# Reading the interface of a minibinder against a MarR-type protein

The starting design is a 94-residue minibinder with three helices. Helix 1 lies across a mixed hydrophobic and charged surface of the target, helix 3 meets a largely hydrophobic patch, and helix 2 reaches a helix near the target's C-terminus. The target is an HTH marR-type domain-containing protein from Lactobacillales.

Target sequence: MNPKNAPYGWLVKRIAHRLEQNMNNFLKPYNITIMQSWVLLYLKDTKECCTYKELEKEFEVSQPTMAGIISRLEQKELVTKVQDDKDKRVKKVRISDKGLDLIVLVCDHLQESEDDIIRGFSDKDQETFHSLLERAYYNVVERGDEND

Starting binder sequence: MSLKYLELPPEEKREFREKQDKGKKQWFKVLRRLVKEARRRGLTGDRDIFMLLLEIVEEEKREHPEEMTEEVERFVMRLFWLFWGHVVELIRRG

Co-folded model of the target and the binder:
Amino acid sequence: MNPKNAPYGWLVKRIAHRLEQNMNNFLKPYNITIMQSWVLLYLKDTKECCTYKELEKEFEVSQPTMAGIISRLEQKELVTKVQDDKDKRVKKVRISDKGLDLIVLVCDHLQESEDDIIRGFSDKDQETFHSLLERAYYNVVERGDEND
Amino acid sequence: MSLKYLELPPEEKREFREKQDKGKKQWFKVLRRLVKEARRRGLTGDRDIFMLLLEIVEEEKREHPEEMTEEVERFVMRLFWLFWGHVVELIRRG
Repeated sequence: MNPKNAPYGWLVKRIAHRLEQNMNNFLKPYNITIMQSWVLLYLKDTKECCTYKELEKEFEVSQPTMAGIISRLEQKELVTKVQDDKDKRVKKVRISDKGLDLIVLVCDHLQESEDDIIRGFSDKDQETFHSLLERAYYNVVERGDEND
Repeated sequence: MSLKYLELPPEEKREFREKQDKGKKQWFKVLRRLVKEARRRGLTGDRDIFMLLLEIVEEEKREHPEEMTEEVERFVMRLFWLFWGHVVELIRRG
């Protein structure tokens, strides 16, 4: 294959496909769902325990659904169930150190994925590349909405 | 693969994680605004939702520049890249 002769759209499509493939390969060993990842990220943000009720409201899921998510995360040691200080019937959960590590690794992988795209580019080339990509994006997206 | 992070002593891991907290808080702030406003406007298309995201991020940069720095913005946008399909699905369900 000779990239010099490839249409612009073909190159864009191939790069996007590879980036998605690399992300899938990164996540595969952890075997977690999108919803499980969101719960971990949310628990990291709060730094404290959250009640199951707070999570049900935030994620707009039923009580059985959230309980199942938390149980699967606990089974993977990514969260720890906690008893409320004031009322033992209130179910709470917090992220574990293993869960904190996983979210950091996910966020770091996203940054590494971005860095891979521009590996070997000078600072000037990085700025130019991003600017040209922005222009191409708006050419395709915004022009479709203009009254011409 | 952040092998360097995993090898850090526990205290240094905690410090690193705390530095990321600002970006994660901003992501949730933007997410809540996006979901609420997209549902209010009745947006269901991927493109319309993305343009609203860009609008919200630019407003945050103007109104709260100390919180939405360039580095935080890049972090926020990377998380939206990761979770985009689920974000759109969540908006469409409401």

All structures and binding changes here are computed by a model, not measured. Each step makes one edit to the template, meaning the best design so far.

## Step 1: R17F

With R17F, predicted affinity falls far below that of the template. Arg17, on binder helix 1, forms a salt bridge with target Asp101, packs against Leu100 and Val104, and has a backbone hydrogen bond with Lys44. Phenylalanine offers packing surface but no charge, which may explain the loss. The variant cannot be placed reliably on the target, so its contacts are unknown. Arg17 stays.

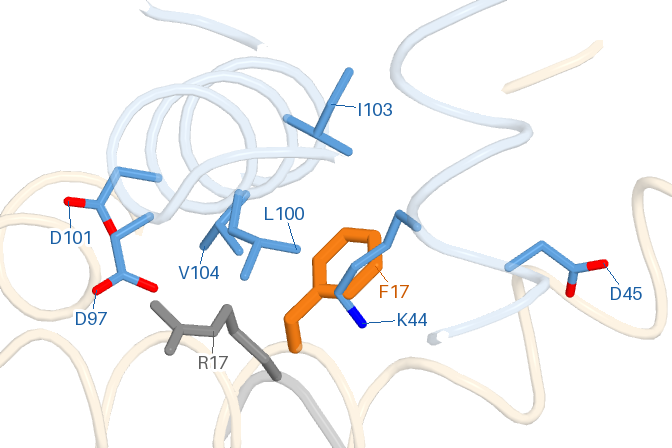
R17F, overlaid on the template's pose near target Lys44, Leu100, Asp101 and Val104, with the old side chain gray, the new one orange and target residues blue. Throughout, dashed lines are the polar contacts of just the one model drawn; the text counts only contacts that most of the models share.

## Step 2: R17L

The binder with R17L is predicted to underperform the template by a wide margin. Again, no trustworthy pose emerges. Neither an aromatic nor an aliphatic side chain stands in for arginine, suggesting that its charge and reach matter beside target Asp101. The template keeps Arg17.

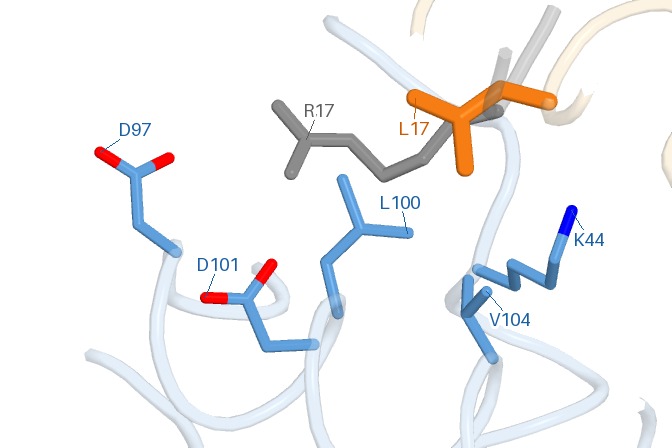
R17L among target Lys44, Asp97, Leu100, Asp101 and Val104.

## Step 3: K13H

In this binder, K13H sharply reduces predicted binding. Binder Lys13 sits one helical turn from Arg17 and shares its salt-bridge partner, target Asp101. Histidine is shorter and mostly neutral, so it probably cannot maintain that pairing, although the variant's placement is too uncertain to tell. Lys13 remains.

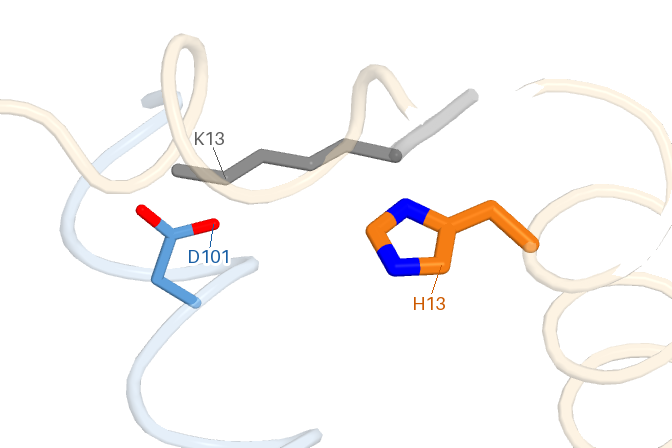
K13H, overlaid on the template's pose beside target Asp101.

## Step 4: R47N

With R47N, predicted affinity stays about level with the template. Arg47, on binder helix 2, forms salt bridges with target Glu142 and Asp145. Asparagine instead hydrogen-bonds to target Tyr137 and Asp145 while still touching Val141. One set of polar contacts appears to substitute for another, and the edit is not kept.

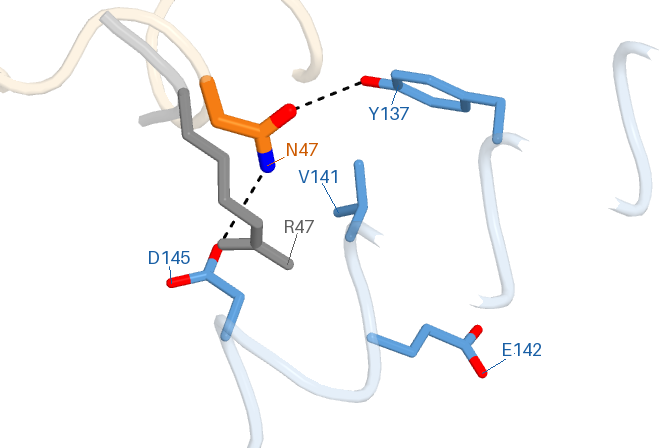
R47N with target Tyr137, Val141, Glu142 and Asp145.

## Step 5: L82M

The binder with L82M roughly matches the template in modelled binding. On binder helix 3, Leu82 rests against target Met23 and Leu110. Methionine keeps the Leu110 contact and trades Met23 for Ile34 and Val106. This nonpolar patch seems to accept either hydrophobic shape. Leu82 stays.

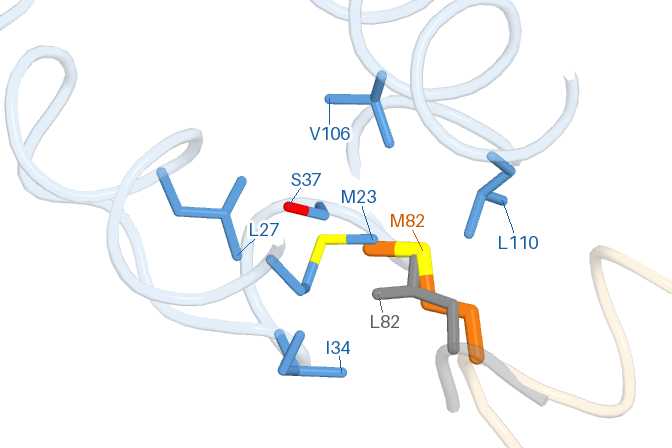
L82M among target Met23, Ile34, Val106 and Leu110.

## Step 6: E18Q

In this binder, E18Q leaves predicted binding essentially unaltered. The edit removes a negative charge from helix 1, but neither side chain makes a lasting contact with the target, which probably explains the indifference. The template is unchanged.

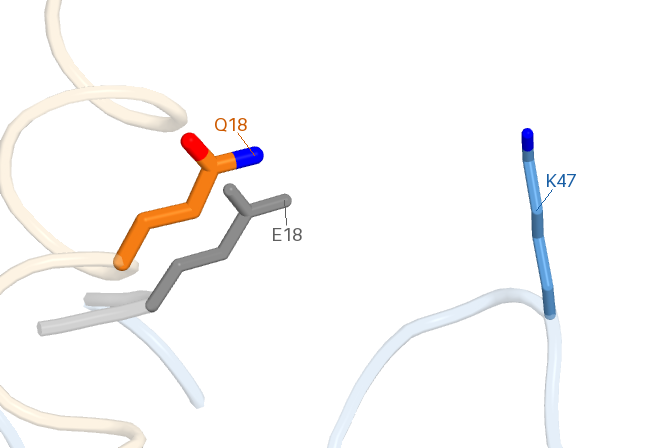
E18Q shown with target Lys47.

## Step 7: H86L

With H86L, predicted affinity improves over the template. On binder helix 3, both side chains contact target Ile34, Met35 and Trp38. Since these partners are hydrophobic, an aliphatic side chain plausibly suits them better than a polar imidazole ring. Contacts also shift along helix 1, where binder Gln20 gains packing against target Lys44 and binder Arg17 loses its bridge to target Asp101, so the effect may not be purely local. H86L is carried forward.

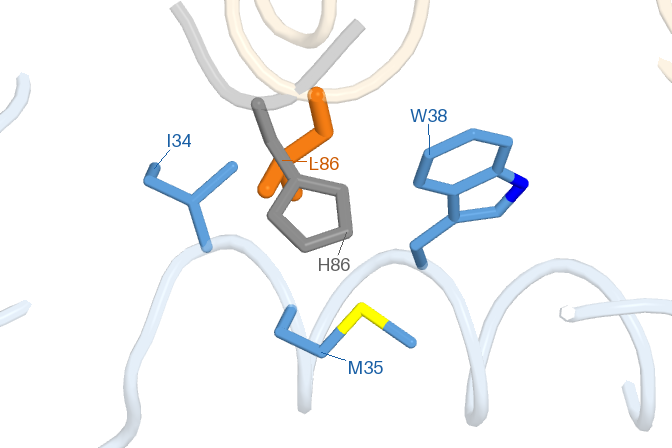
H86L against target Ile34, Met35 and Trp38.

## Step 8: D21G

The binder with D21G is predicted to underperform the template. Asp21, on binder helix 1, forms a salt bridge with target Lys44 while lying against the like-charged Asp45. Glycine relieves that repulsion but has no stable target contact, and its flexibility generally destabilizes helices. Either cost could outweigh the relief. Asp21 stays.

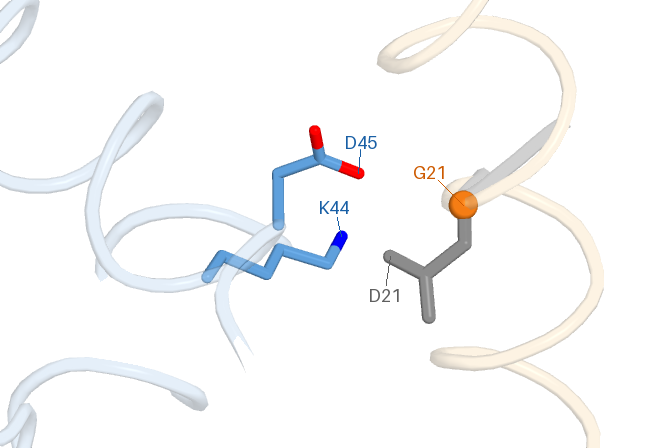
D21G beside target Lys44 and Asp45.

## Step 9: R47D

In this binder, R47D makes little difference to computed binding. The salt bridge to target Glu142 disappears, and aspartate hydrogen-bonds to and packs against target Tyr137. Nearby, binder Phe50 and Met51 gain contacts with target Tyr137 and Tyr138, respectively. Positive, neutral and negative side chains all fare similarly here, so charge seems to matter little. Arg47 remains.

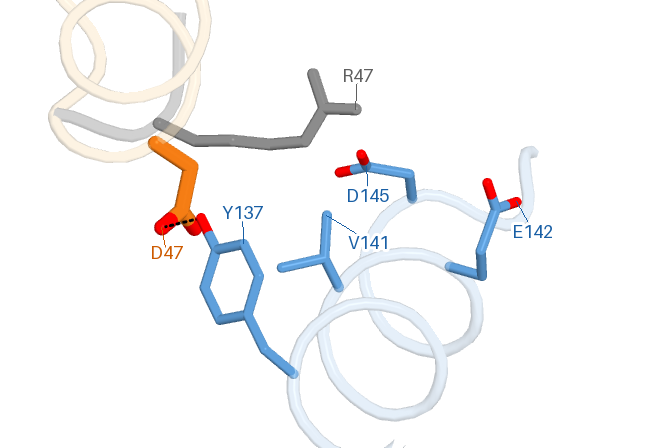
R47D with target Tyr137, Val141, Glu142 and Asp145.

## Step 10: F28L

With F28L, predicted affinity diminishes relative to the template. From binder helix 1, the Phe28 ring spans target Trp38, Leu41 and Tyr42, whereas leucine reaches only Tyr42. Hydrophobicity alone is apparently insufficient, and the ring's breadth is probably what covers this patch. Phe28 stays.

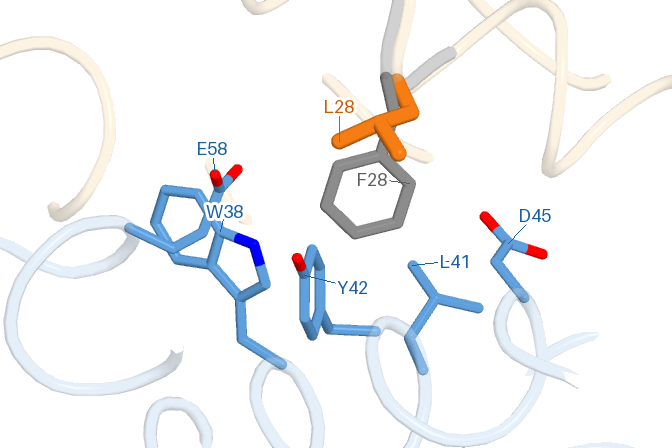
F28L near target Trp38, Leu41 and Tyr42.

## Step 11: K24I

The binder with K24I is predicted to outbind the template. Lys24, on binder helix 1, lies against target Leu41 and Tyr42 and hydrogen-bonds to their backbone. Isoleucine gives up those bonds and packs against target Leu41, Lys44 and Asp45. A compact nonpolar group may fit better because it avoids partly burying a charge near target Lys44. Binder Arg17 also gains salt bridges to target Asp97 and Asp101, which could contribute. K24I joins H86L in the template.

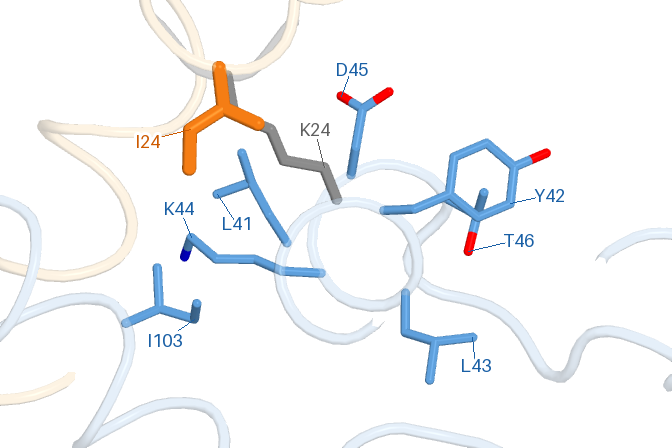
K24I among target Leu41, Tyr42, Lys44 and Asp45.

## Step 12: L86K

In this binder, L86K leaves expected binding about the same. Lysine loses contact with target Ile34 but still lies against Met35 and Trp38, presumably through its hydrocarbon stem. This refines step 7: the position seems to favor aliphatic packing, yet tolerates a charge at the end of a long side chain. Leu86 remains.

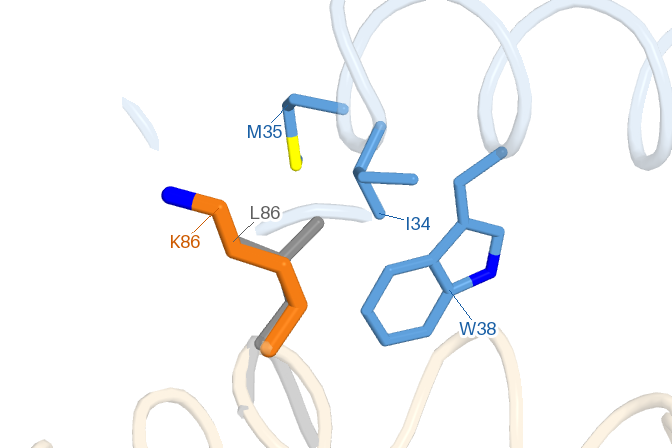
L86K with target Ile34, Met35 and Trp38.

## Step 13: W27Y

With W27Y, predicted affinity rises above that of the template. Trp27, on binder helix 1, packs against target Trp38 and Leu41. Tyrosine retains the Leu41 contact and hydrogen-bonds to Trp38. Binder Leu79 now reaches target Leu41, although binder Phe28 and Leu82 lose touch with target Trp38 and Ile34, respectively. The gain may reflect the hydrogen bond, repacking around a smaller ring, or both. W27Y is carried forward.

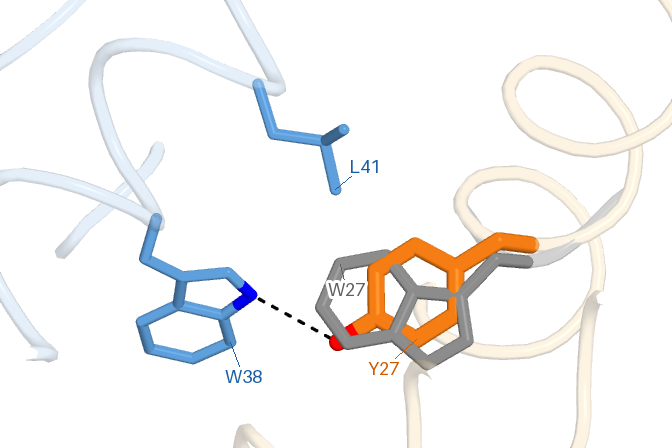
W27Y beside target Trp38 and Leu41.

## Step 14: R93N

The binder with R93N approximately matches the template in predicted binding. Arg93, at the end of binder helix 3, hydrogen-bonds to the backbone of target Phe59, while asparagine makes no persistent contact. Such a peripheral bond may be worth little because water can replace it. Arg93 stays.

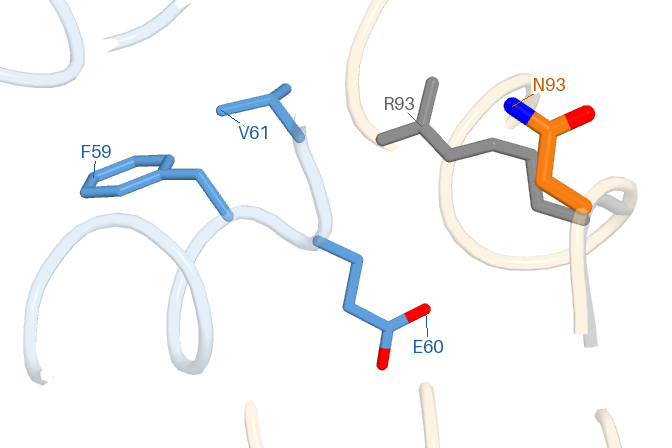
R93N near target Phe59, Glu60 and Val61.

## Step 15: F16V

In this binder, F16V has no clear effect on modelled binding. Phe16, on binder helix 1, only grazes target Val104, and valine packs against that same residue. The large ring appears dispensable, but the smaller side chain offers no evident advantage. The template keeps Phe16.

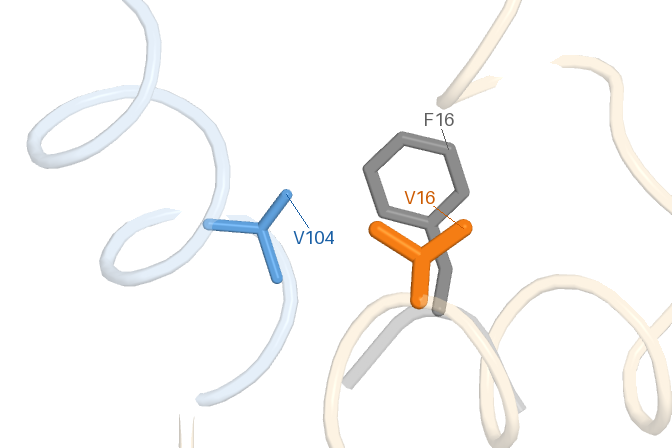
F16V beside target Val104.

## Step 16: L54M

With L54M, the template's predicted affinity is essentially retained. Leu54, on binder helix 2, just brushes target Tyr138, and methionine finds no consistent partner. The position probably contributes little to the interface, and Leu54 stays.

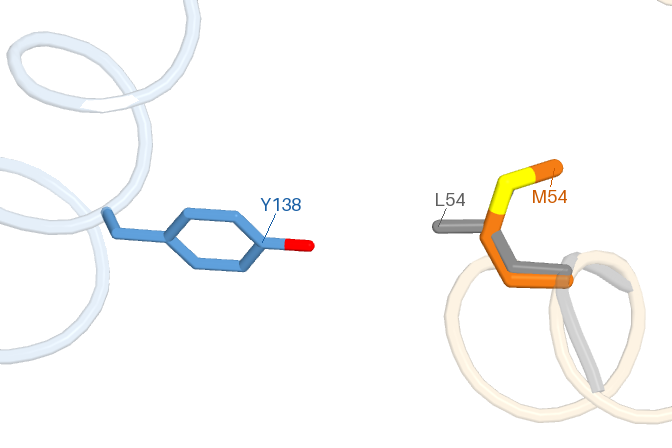
L54M shown with target Tyr138.

## The resulting design

The best design carries H86L, K24I and W27Y. It is predicted to bind far better than the start, and its interface is modelled with confidence.

Final binder sequence: MSLKYLELPPEEKREFREKQDKGIKQYFKVLRRLVKEARRRGLTGDRDIFMLLLEIVEEEKREHPEEMTEEVERFVMRLFWLFWGLVVELIRRG

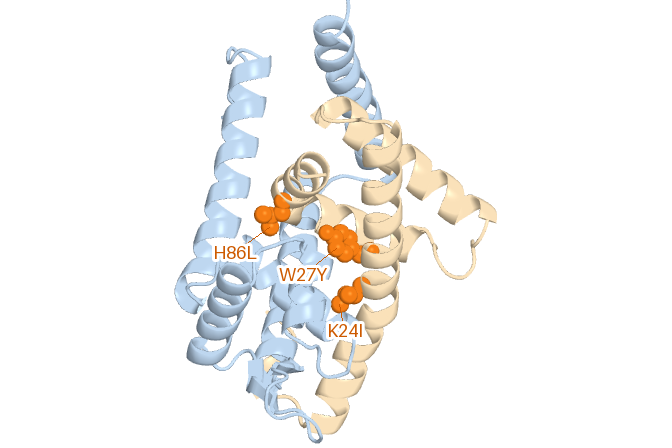
The whole final complex, with the target pale blue, the binder pale orange and the side chains from K24I, W27Y and H86L as orange spheres.

## What this target wants from a binder

The predictions favor a largely hydrophobic face over target Ile34, Met35, Trp38, Leu41 and Tyr42. On the binder, that means a nonpolar isoleucine at 24, a hydrogen-bonding tyrosine at 27, a broad ring at 28 and an aliphatic surface at 86, from leucine or even lysine. Binder Phe83 also sits on this patch, though no edit tests it.

They also favor long, positively charged side chains at binder positions 13 and 17, facing the target's acidic site around Asp101. Binder positions 16, 18, 47, 54, 82 and 93 tolerate the replacements tried. The changes to avoid, by these predictions, are glycine at 21, leucine at 28 and, above all, histidine at 13 or a hydrophobic replacement for Arg17.